# Nanobody variants against a Klebsiella oxytoca DUF1307 protein

The target is a DUF1307 domain-containing protein from Klebsiella oxytoca.

Target sequence: MRSTARLKPLFVALFLCASLASCDKNEDKTFVQKIAESDAPEQHQTFTNNLNGVDVKITYYYKGDVVLRQTAENTLPYDVLAAKNKEHARMIIEQIAGAYRETEGVSDVIEYFDDRASEHMTIDFSKAKISELCKLPGINITDCSGKYLSMARSERLILKDGFKAVE

Starting nanobody, numbered sequentially along the chain: QVQLVETGGGLVQPGGSLRLSCTASGYPIDSAADNWVRQAPGKGLEWLSGITAGEGKTYYVDSVKGRFTISRDNAKNTLYLQMNSLQPDDTAVYFCARLDVNPSGQLSFYWGQGTQVTVSS

This is the structural model for those sequences.
Amino acid sequence: MRSTARLKPLFVALFLCASLASCDKNEDKTFVQKIAESDAPEQHQTFTNNLNGVDVKITYYYKGDVVLRQTAENTLPYDVLAAKNKEHARMIIEQIAGAYRETEGVSDVIEYFDDRASEHMTIDFSKAKISELCKLPGINITDCSGKYLSMARSERLILKDGFKAVE
Amino acid sequence: QVQLVETGGGLVQPGGSLRLSCTASGYPIDSAADNWVRQAPGKGLEWLSGITAGEGKTYYVDSVKGRFTISRDNAKNTLYLQMNSLQPDDTAVYFCARLDVNPSGQLSFYWGQGTQVTVSS
Repeated sequence: MRSTARLKPLFVALFLCASLASCDKNEDKTFVQKIAESDAPEQHQTFTNNLNGVDVKITYYYKGDVVLRQTAENTLPYDVLAAKNKEHARMIIEQIAGAYRETEGVSDVIEYFDDRASEHMTIDFSKAKISELCKLPGINITDCSGKYLSMARSERLILKDGFKAVE
Repeated sequence: QVQLVETGGGLVQPGGSLRLSCTASGYPIDSAADNWVRQAPGKGLEWLSGITAGEGKTYYVDSVKGRFTISRDNAKNTLYLQMNSLQPDDTAVYFCARLDVNPSGQLSFYWGQGTQVTVSS
């Protein structure tokens, strides 16, 4: 947890309350939602790896140090799953897919080809709760009580896991 | 630390039955999807059956449906495979495997060491 020299919490007052004009009622927006609506430029960075025959592409979308969205694009050869065909692969993948699809802010779309599946997963951090994401298998979040996913920390962890940045 | 230990393999005659057990440590057995996979001599891995976390919905490949039954006992933290009507083609090393998802959302299996099943007269 790093303290900045600037008063970032004052972004909550983006509606600038001149003593009379900005007496809006308390807003129900999360920290990530407030950052998403800010004027900061949105950036992205993509990382790739091949893990035991599975091609993986992860993209983070962020403003400053705050991740707004994350996508994962995976190619899953059936032999990596010990699946003989599409029907077996679907049965294996369906054991997990419900947990991801039932989680607010997470979508997981899978296309099945003759010898592989193509998975596209998205996490929208303006909708997802970090504490709920931490319950999912495969989610590597070190601070499950935090308000947001740090881009700097995410980059360090993914590079430590052997991914390479794509320019 | 997660560990999976398979037991219950052995030599059985055609038509016979065996029950395989897989005891988990380091996590509750019903907190993940758990599976049975086998490897026959000289062949690749073959997924056979799975059971989902929580509710325990089950899945089987056609070749074992009706003969094999996957189940678990949460109190003993143990996954089972009841195998009936065994035939020589069922001879293999049998693995329990937890279906895991790495940080990138990529599916993979975490394996036990396996137990040998031999069906022979």

All structures and effects on binding here are a prediction model's presumably sensible estimates, and none has been measured.

## 1. N35V

N35V is predicted to bind far more weakly than the starting design, which remains the incumbent. In the binder's CDR1, N35 makes a hydrogen bond to Q95 on a target helix. Valine has no polar side-chain group to offer that glutamine, which may explain the loss, although the mutant yields no reliable complex to inspect.

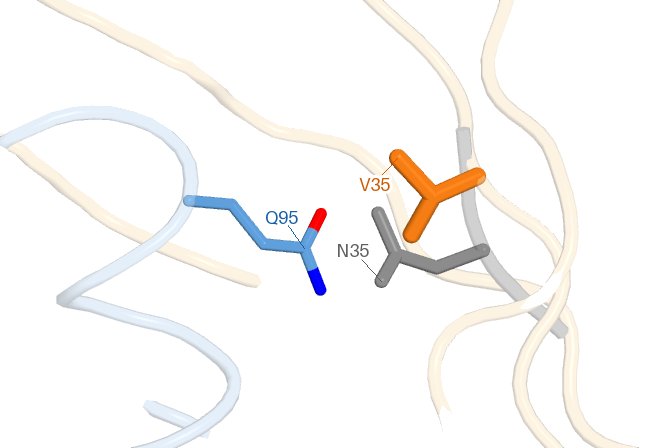
N35V beside target Q95, with the old side chain in gray, the new one in orange and the target in blue. In every panel, a dashed line is a polar contact in that particular model; the text goes by what most predictions agree on, which may be fewer bonds.

## 2. N35Y

Tyrosine at the same position is predicted to impair binding severely, and the binder's placement becomes uncertain. Tyrosine can form hydrogen bonds, but its hydroxyl sits at the far end of a large ring. Taken with the valine result, this suggests that target Q95 needs a partner here that is both short and polar.

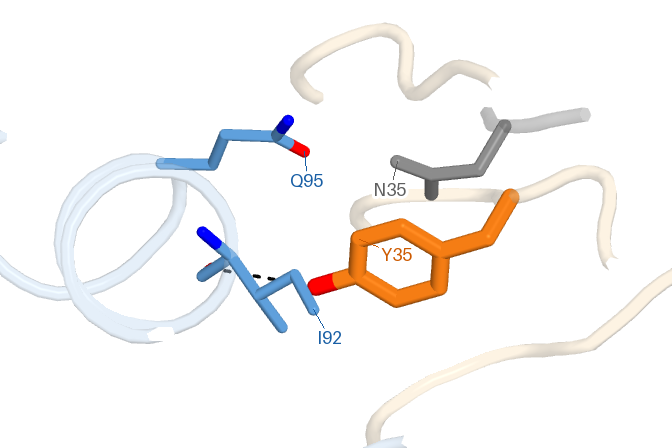
N35Y with target I92 and Q95.

## 3. G50T+V101M+F109L

This triple mutant is predicted to bind much more weakly. In the incumbent, G50 of CDR2 grazes target Q95. In CDR3, V101 rests against target I96, Y100, P137 and G138, bonding backbone to backbone with G138, while F109 lies against target L81. The mutant has no dependable binding geometry, and the damage cannot be assigned to any one mutation.

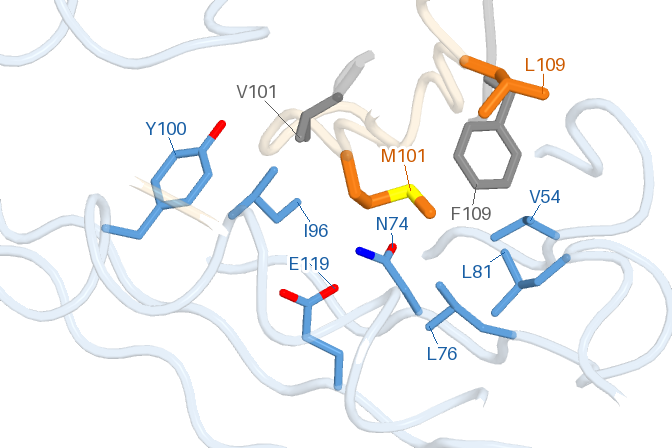
V101M and F109L among target residues including L76, L81, I96 and Y100.

## 4. L99Y+V101M+S104M

Together, these CDR3 mutations are predicted to leave binding about the same, so the incumbent stays. The binder does shift. Its residue 99 goes from contacting target I92, Q95 and I96 to contacting I92 and hydrogen bonding to the L81 backbone. Binder M101 keeps target I96 but trades the P137 and G138 loop for E119 and a backbone hydrogen bond to Y100.

Binder S104 had met target I58 and F163 and bonded through its backbone to N74, whereas M104 only brushes I58 and nearby residues. New contacts elsewhere, including a hydrogen bond from the binder's I51 backbone to target Q95, may offset the losses.

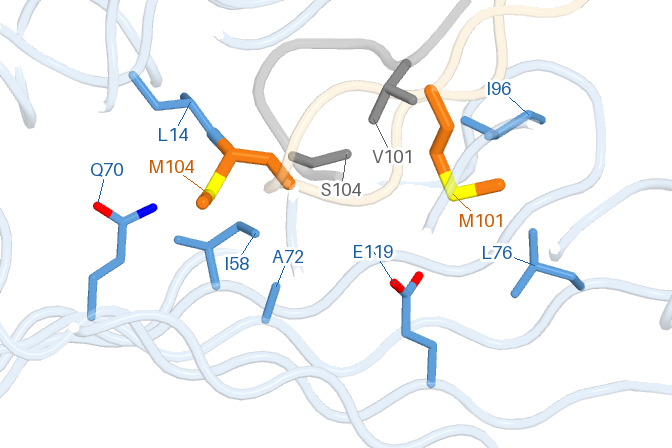
V101M and S104M with target residues including I58, Q70, A72, I96 and E119.

## 5. F109S

Predicted binding is far weaker with F109S. The incumbent's phenylalanine covers L81, a hydrophobic residue on a target helix. A small, polar serine probably cannot replace that cover, though the modelled complex is too uncertain to show what it does instead.

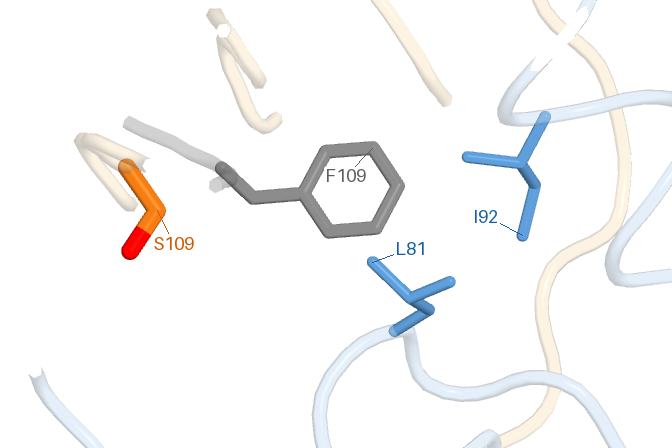
F109S next to target L81 and I92.

## 6. G50R

G50R is predicted to impair binding greatly, leaving no trustworthy docked arrangement. Binder G50 only just reaches target Q95, but a light contact need not mean spare room. Glycine has no side chain, and a long, charged arginine would probably crowd the target helix.

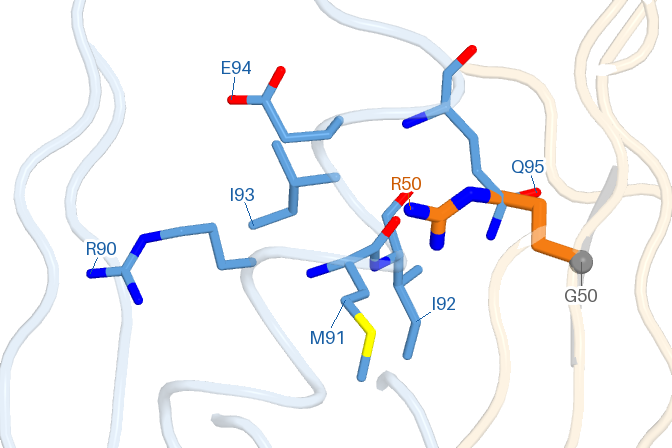
G50R overlaid on the earlier design's pose, with target R90 through Q95.

## 7. G50E

With glutamate at position 50, the nanobody is predicted to bind far more weakly, and again it cannot be placed reliably. Since both charges fare badly, the likelier problem is bulk, or the cost of burying any charge near target Q95. The binder keeps G50.

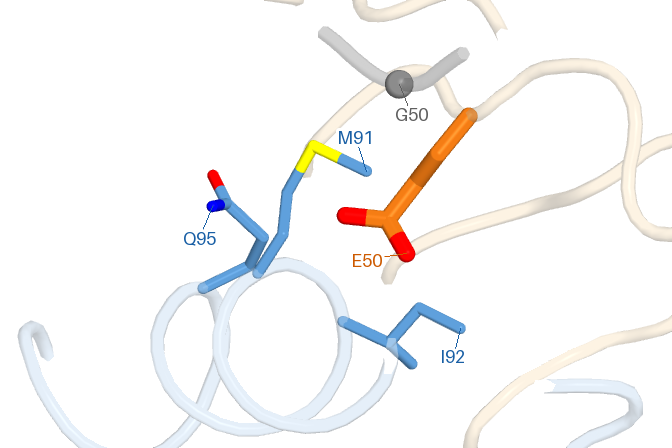
G50E with target M91, I92 and Q95.

## 8. F109Q

The F109Q mutant is predicted to bind much more weakly. No convincing complex emerges once the binder's ring is taken away from target L81. Glutamine is longer than serine but also polar, so the two results suggest that this spot needs nonpolar surface, and that reach alone is not enough.

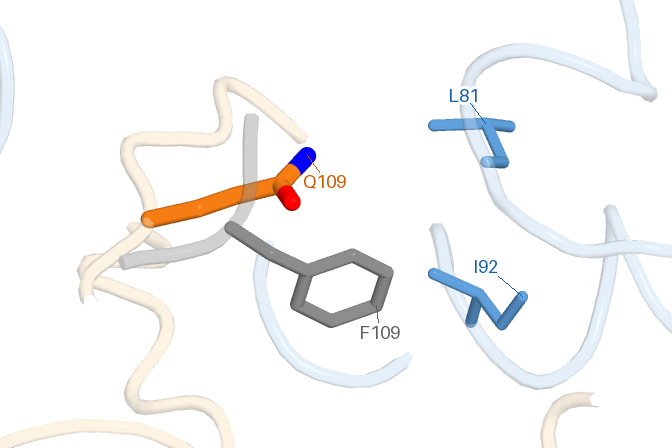
F109Q superimposed on the earlier design's pose, near target L81 and I92.

## 9. L99F

L99F is predicted to impair binding and is not kept. The CDR3 leucine fits against target I92, Q95 and I96. Phenylalanine retains both isoleucines but loses Q95, and the binder shifts. Tyrosine here also came with a shift and a lost Q95 contact in mutant 4, so a flat ring may fit this helix less well than leucine, with the other mutations perhaps compensating in that case.

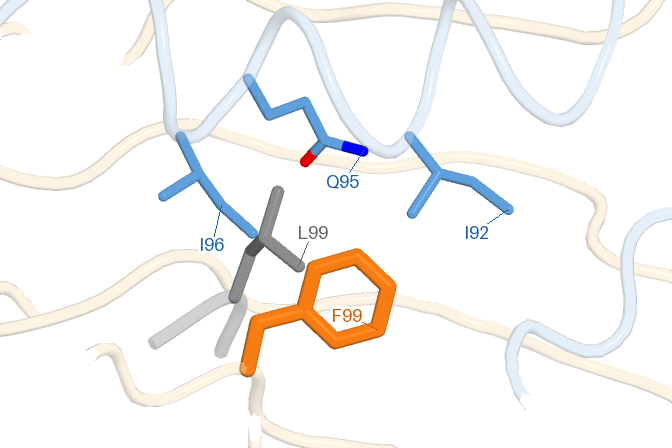
L99F against target I92, Q95 and I96.

## 10. A33P

A33P is predicted to bind more tightly and becomes the incumbent. Alanine at this CDR1 position contacts target Q95, while proline reaches both Q95 and I96. Its compact ring adds nonpolar surface against the helix and may also stiffen the binder's loop, either of which could account for the gain.

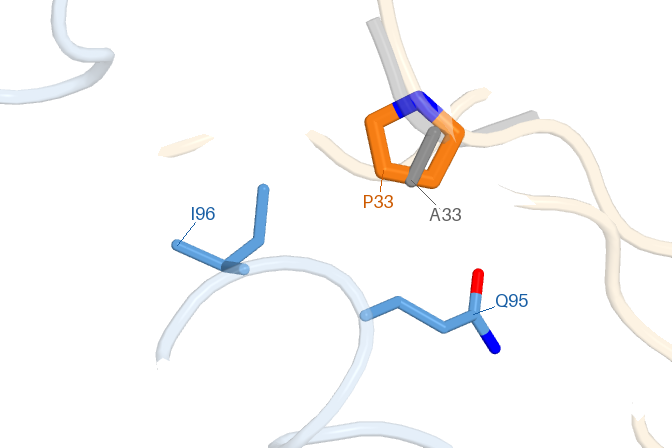
A33P against target Q95 and I96.

## 11. P33L+Y59Q+P103S

This combination is predicted to impair binding severely relative to the A33P incumbent. It replaces binder P33, which meets target Q95 and I96, and Y59 of CDR2, which lies against target M91 and Q95. Binder P103, in CDR3, only skims target G138 and D161. Disturbing both CDRs along the same helix is a plausible cause, but the mutant's geometry is unreliable and the mutations are not separated.

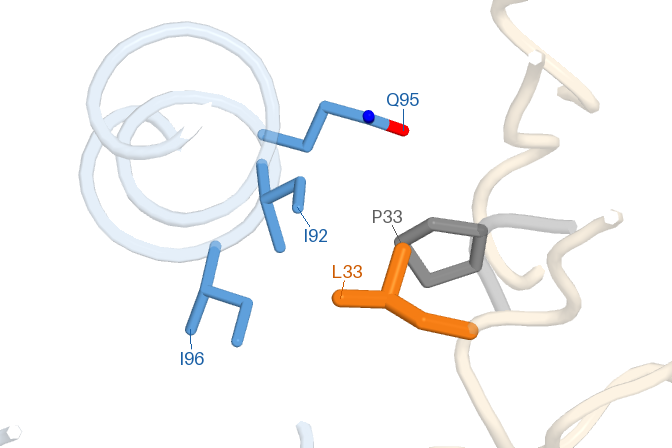
P33L with target I92, Q95 and I96.

## 12. S104Y

S104Y is predicted to improve binding, and it joins A33P in the incumbent. Before the mutation, this CDR3 serine rests on target F163. Tyrosine contacts target I58, I158, D161 and F163, forms hydrogen bonds with N140 and D161, and bonds through its backbone to N74. Neighboring binder P103 also gains a backbone hydrogen bond with target N140.

Tyrosine seems to suit the mixed chemistry of this site, offering a ring to the hydrophobic residues and a hydroxyl to the polar ones.

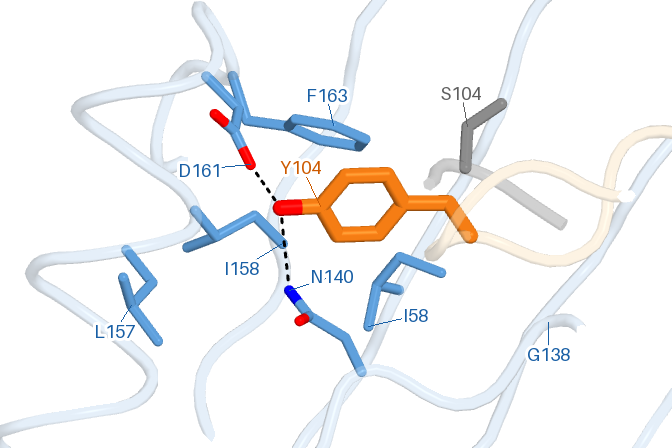
S104Y among target residues including I58, N140, I158, D161 and F163.

## 13. P33Y

Replacing binder P33 with tyrosine is predicted to weaken binding sharply. Proline sits against target Q95 and I96, whereas the mutant finds no credible position on the target. A large aromatic side chain probably does not fit between CDR1 and the helix.

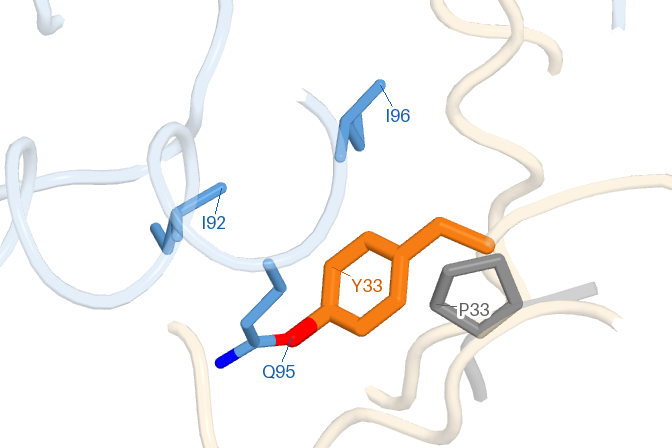
P33Y beside target I92, Q95 and I96.

## 14. P33I

P33I is predicted to bind far more weakly, so proline stays. Isoleucine still contacts target Q95 and I96. Elsewhere, binder L99 loses target Q95 and binder L107 gains target L81. These modest changes do not explain so large a drop, but the series at position 33 is consistent with room for only a compact residue.

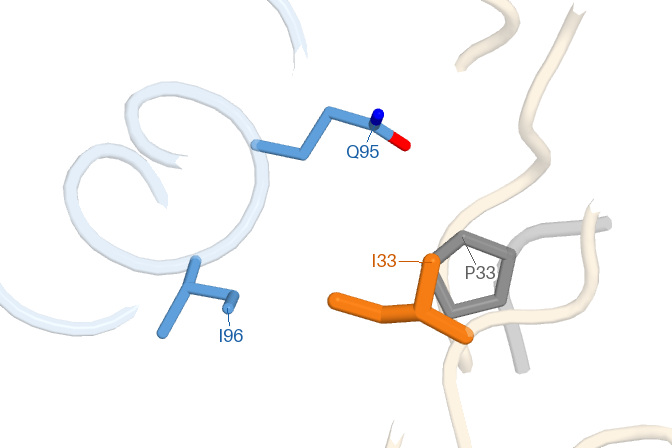
P33I with target Q95 and I96.

## 15. D34M+N102G+P103S

This mutant is predicted to bind more tightly, and all three mutations pass into the incumbent. In CDR1, M34 grazes target Q95 just as aspartate did. In CDR3, G102 keeps a faint contact with target G138 and loses one with target L51, while S103 preserves proline's contact and backbone hydrogen bond with target N140.

Binder L107 gains target L81, but binder V101 loses its packing against target I96 and G138, and binder Q106 loses target V56. The contacts offer no clear reason for the gain. Removing a charge or letting CDR3 settle differently might help, but no single mutation can be credited.

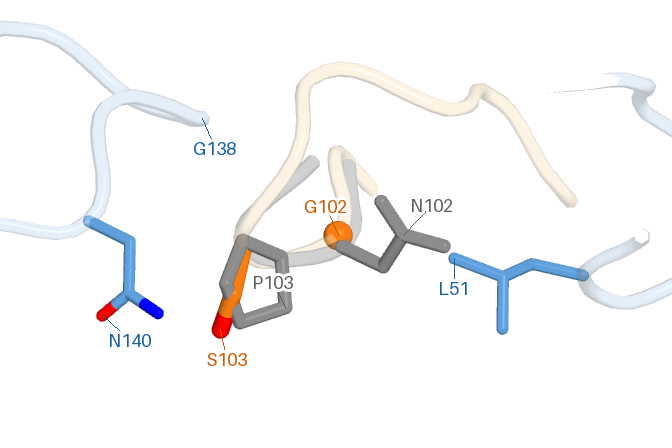
N102G and P103S near target L51, G138 and N140.

## 16. I51L

I51L leaves predicted binding essentially unchanged and is not carried forward. With either side chain, this CDR2 residue makes only glancing contact with target Q95, so a swap between similar hydrophobic residues plausibly matters little. Binder V101 regains target I96 without evident benefit.

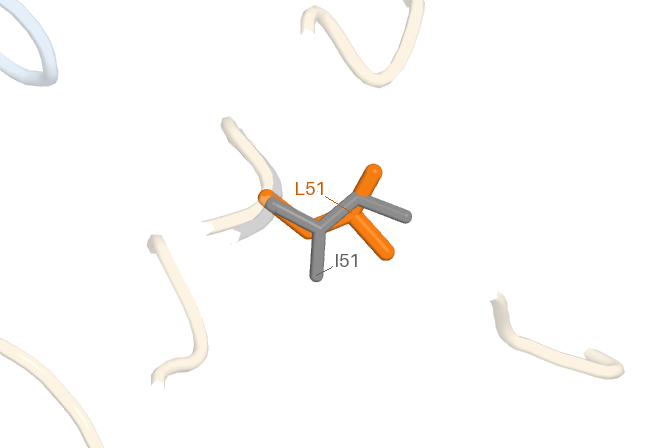
I51L in the binder, with no target residue near enough to be drawn.

## The best design

The best design carries A33P+D34M+N102G+P103S+S104Y. It is predicted to bind far more tightly than the start, and its interface is modelled with confidence.

Final sequence: QVQLVETGGGLVQPGGSLRLSCTASGYPIDSAPMNWVRQAPGKGLEWLSGITAGEGKTYYVDSVKGRFTISRDNAKNTLYLQMNSLQPDDTAVYFCARLDVGSYGQLSFYWGQGTQVTVSS

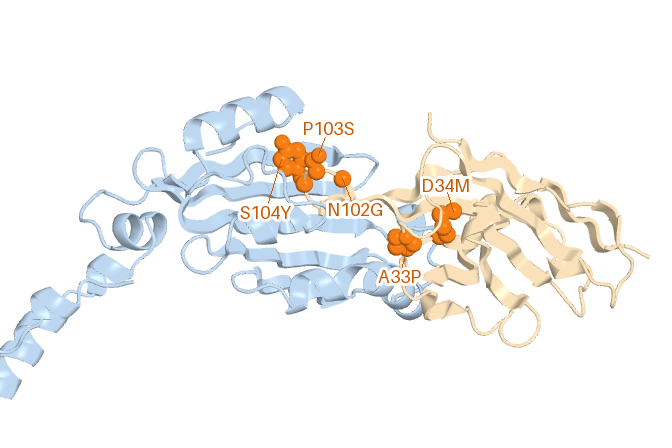
The whole final complex, with the target in pale blue, the binder in pale orange and the side chains that differ from the start as orange spheres.

## What this target wants from a binder

The predictions favor a close fit around the target helix bearing M91, I92, Q95 and I96. On the binder, that means a compact proline at 33, a short hydrogen-bonding asparagine at 35, glycine at 50 and leucine at 99. Binder T52 and Y59 line the same helix, though neither is tested alone.

In CDR3, the predictions favor tyrosine at 104, where it can meet target I58, I158 and F163 while bonding to N140 and D161. They also favor keeping the hydrophobic F109 against target L81. Binder L107 adds nonpolar contact with target L76, L81, I93 and I96, and the backbones of binder S103 and G105 pair with target N140 and G138, respectively. Binder M34, G102 and S103 are supported only as a set.

The framework also takes part in the modelled interface, although no mutant probes it. Binder E46 forms a salt bridge with target K84, and binder W47 bonds backbone to backbone with target A82 while lying against H88, M91 and I92.

The predictions argue against giving the binder side chains bulkier than proline at 33, valine or tyrosine at 35, charged residues at 50, phenylalanine at 99, or polar residues at 109.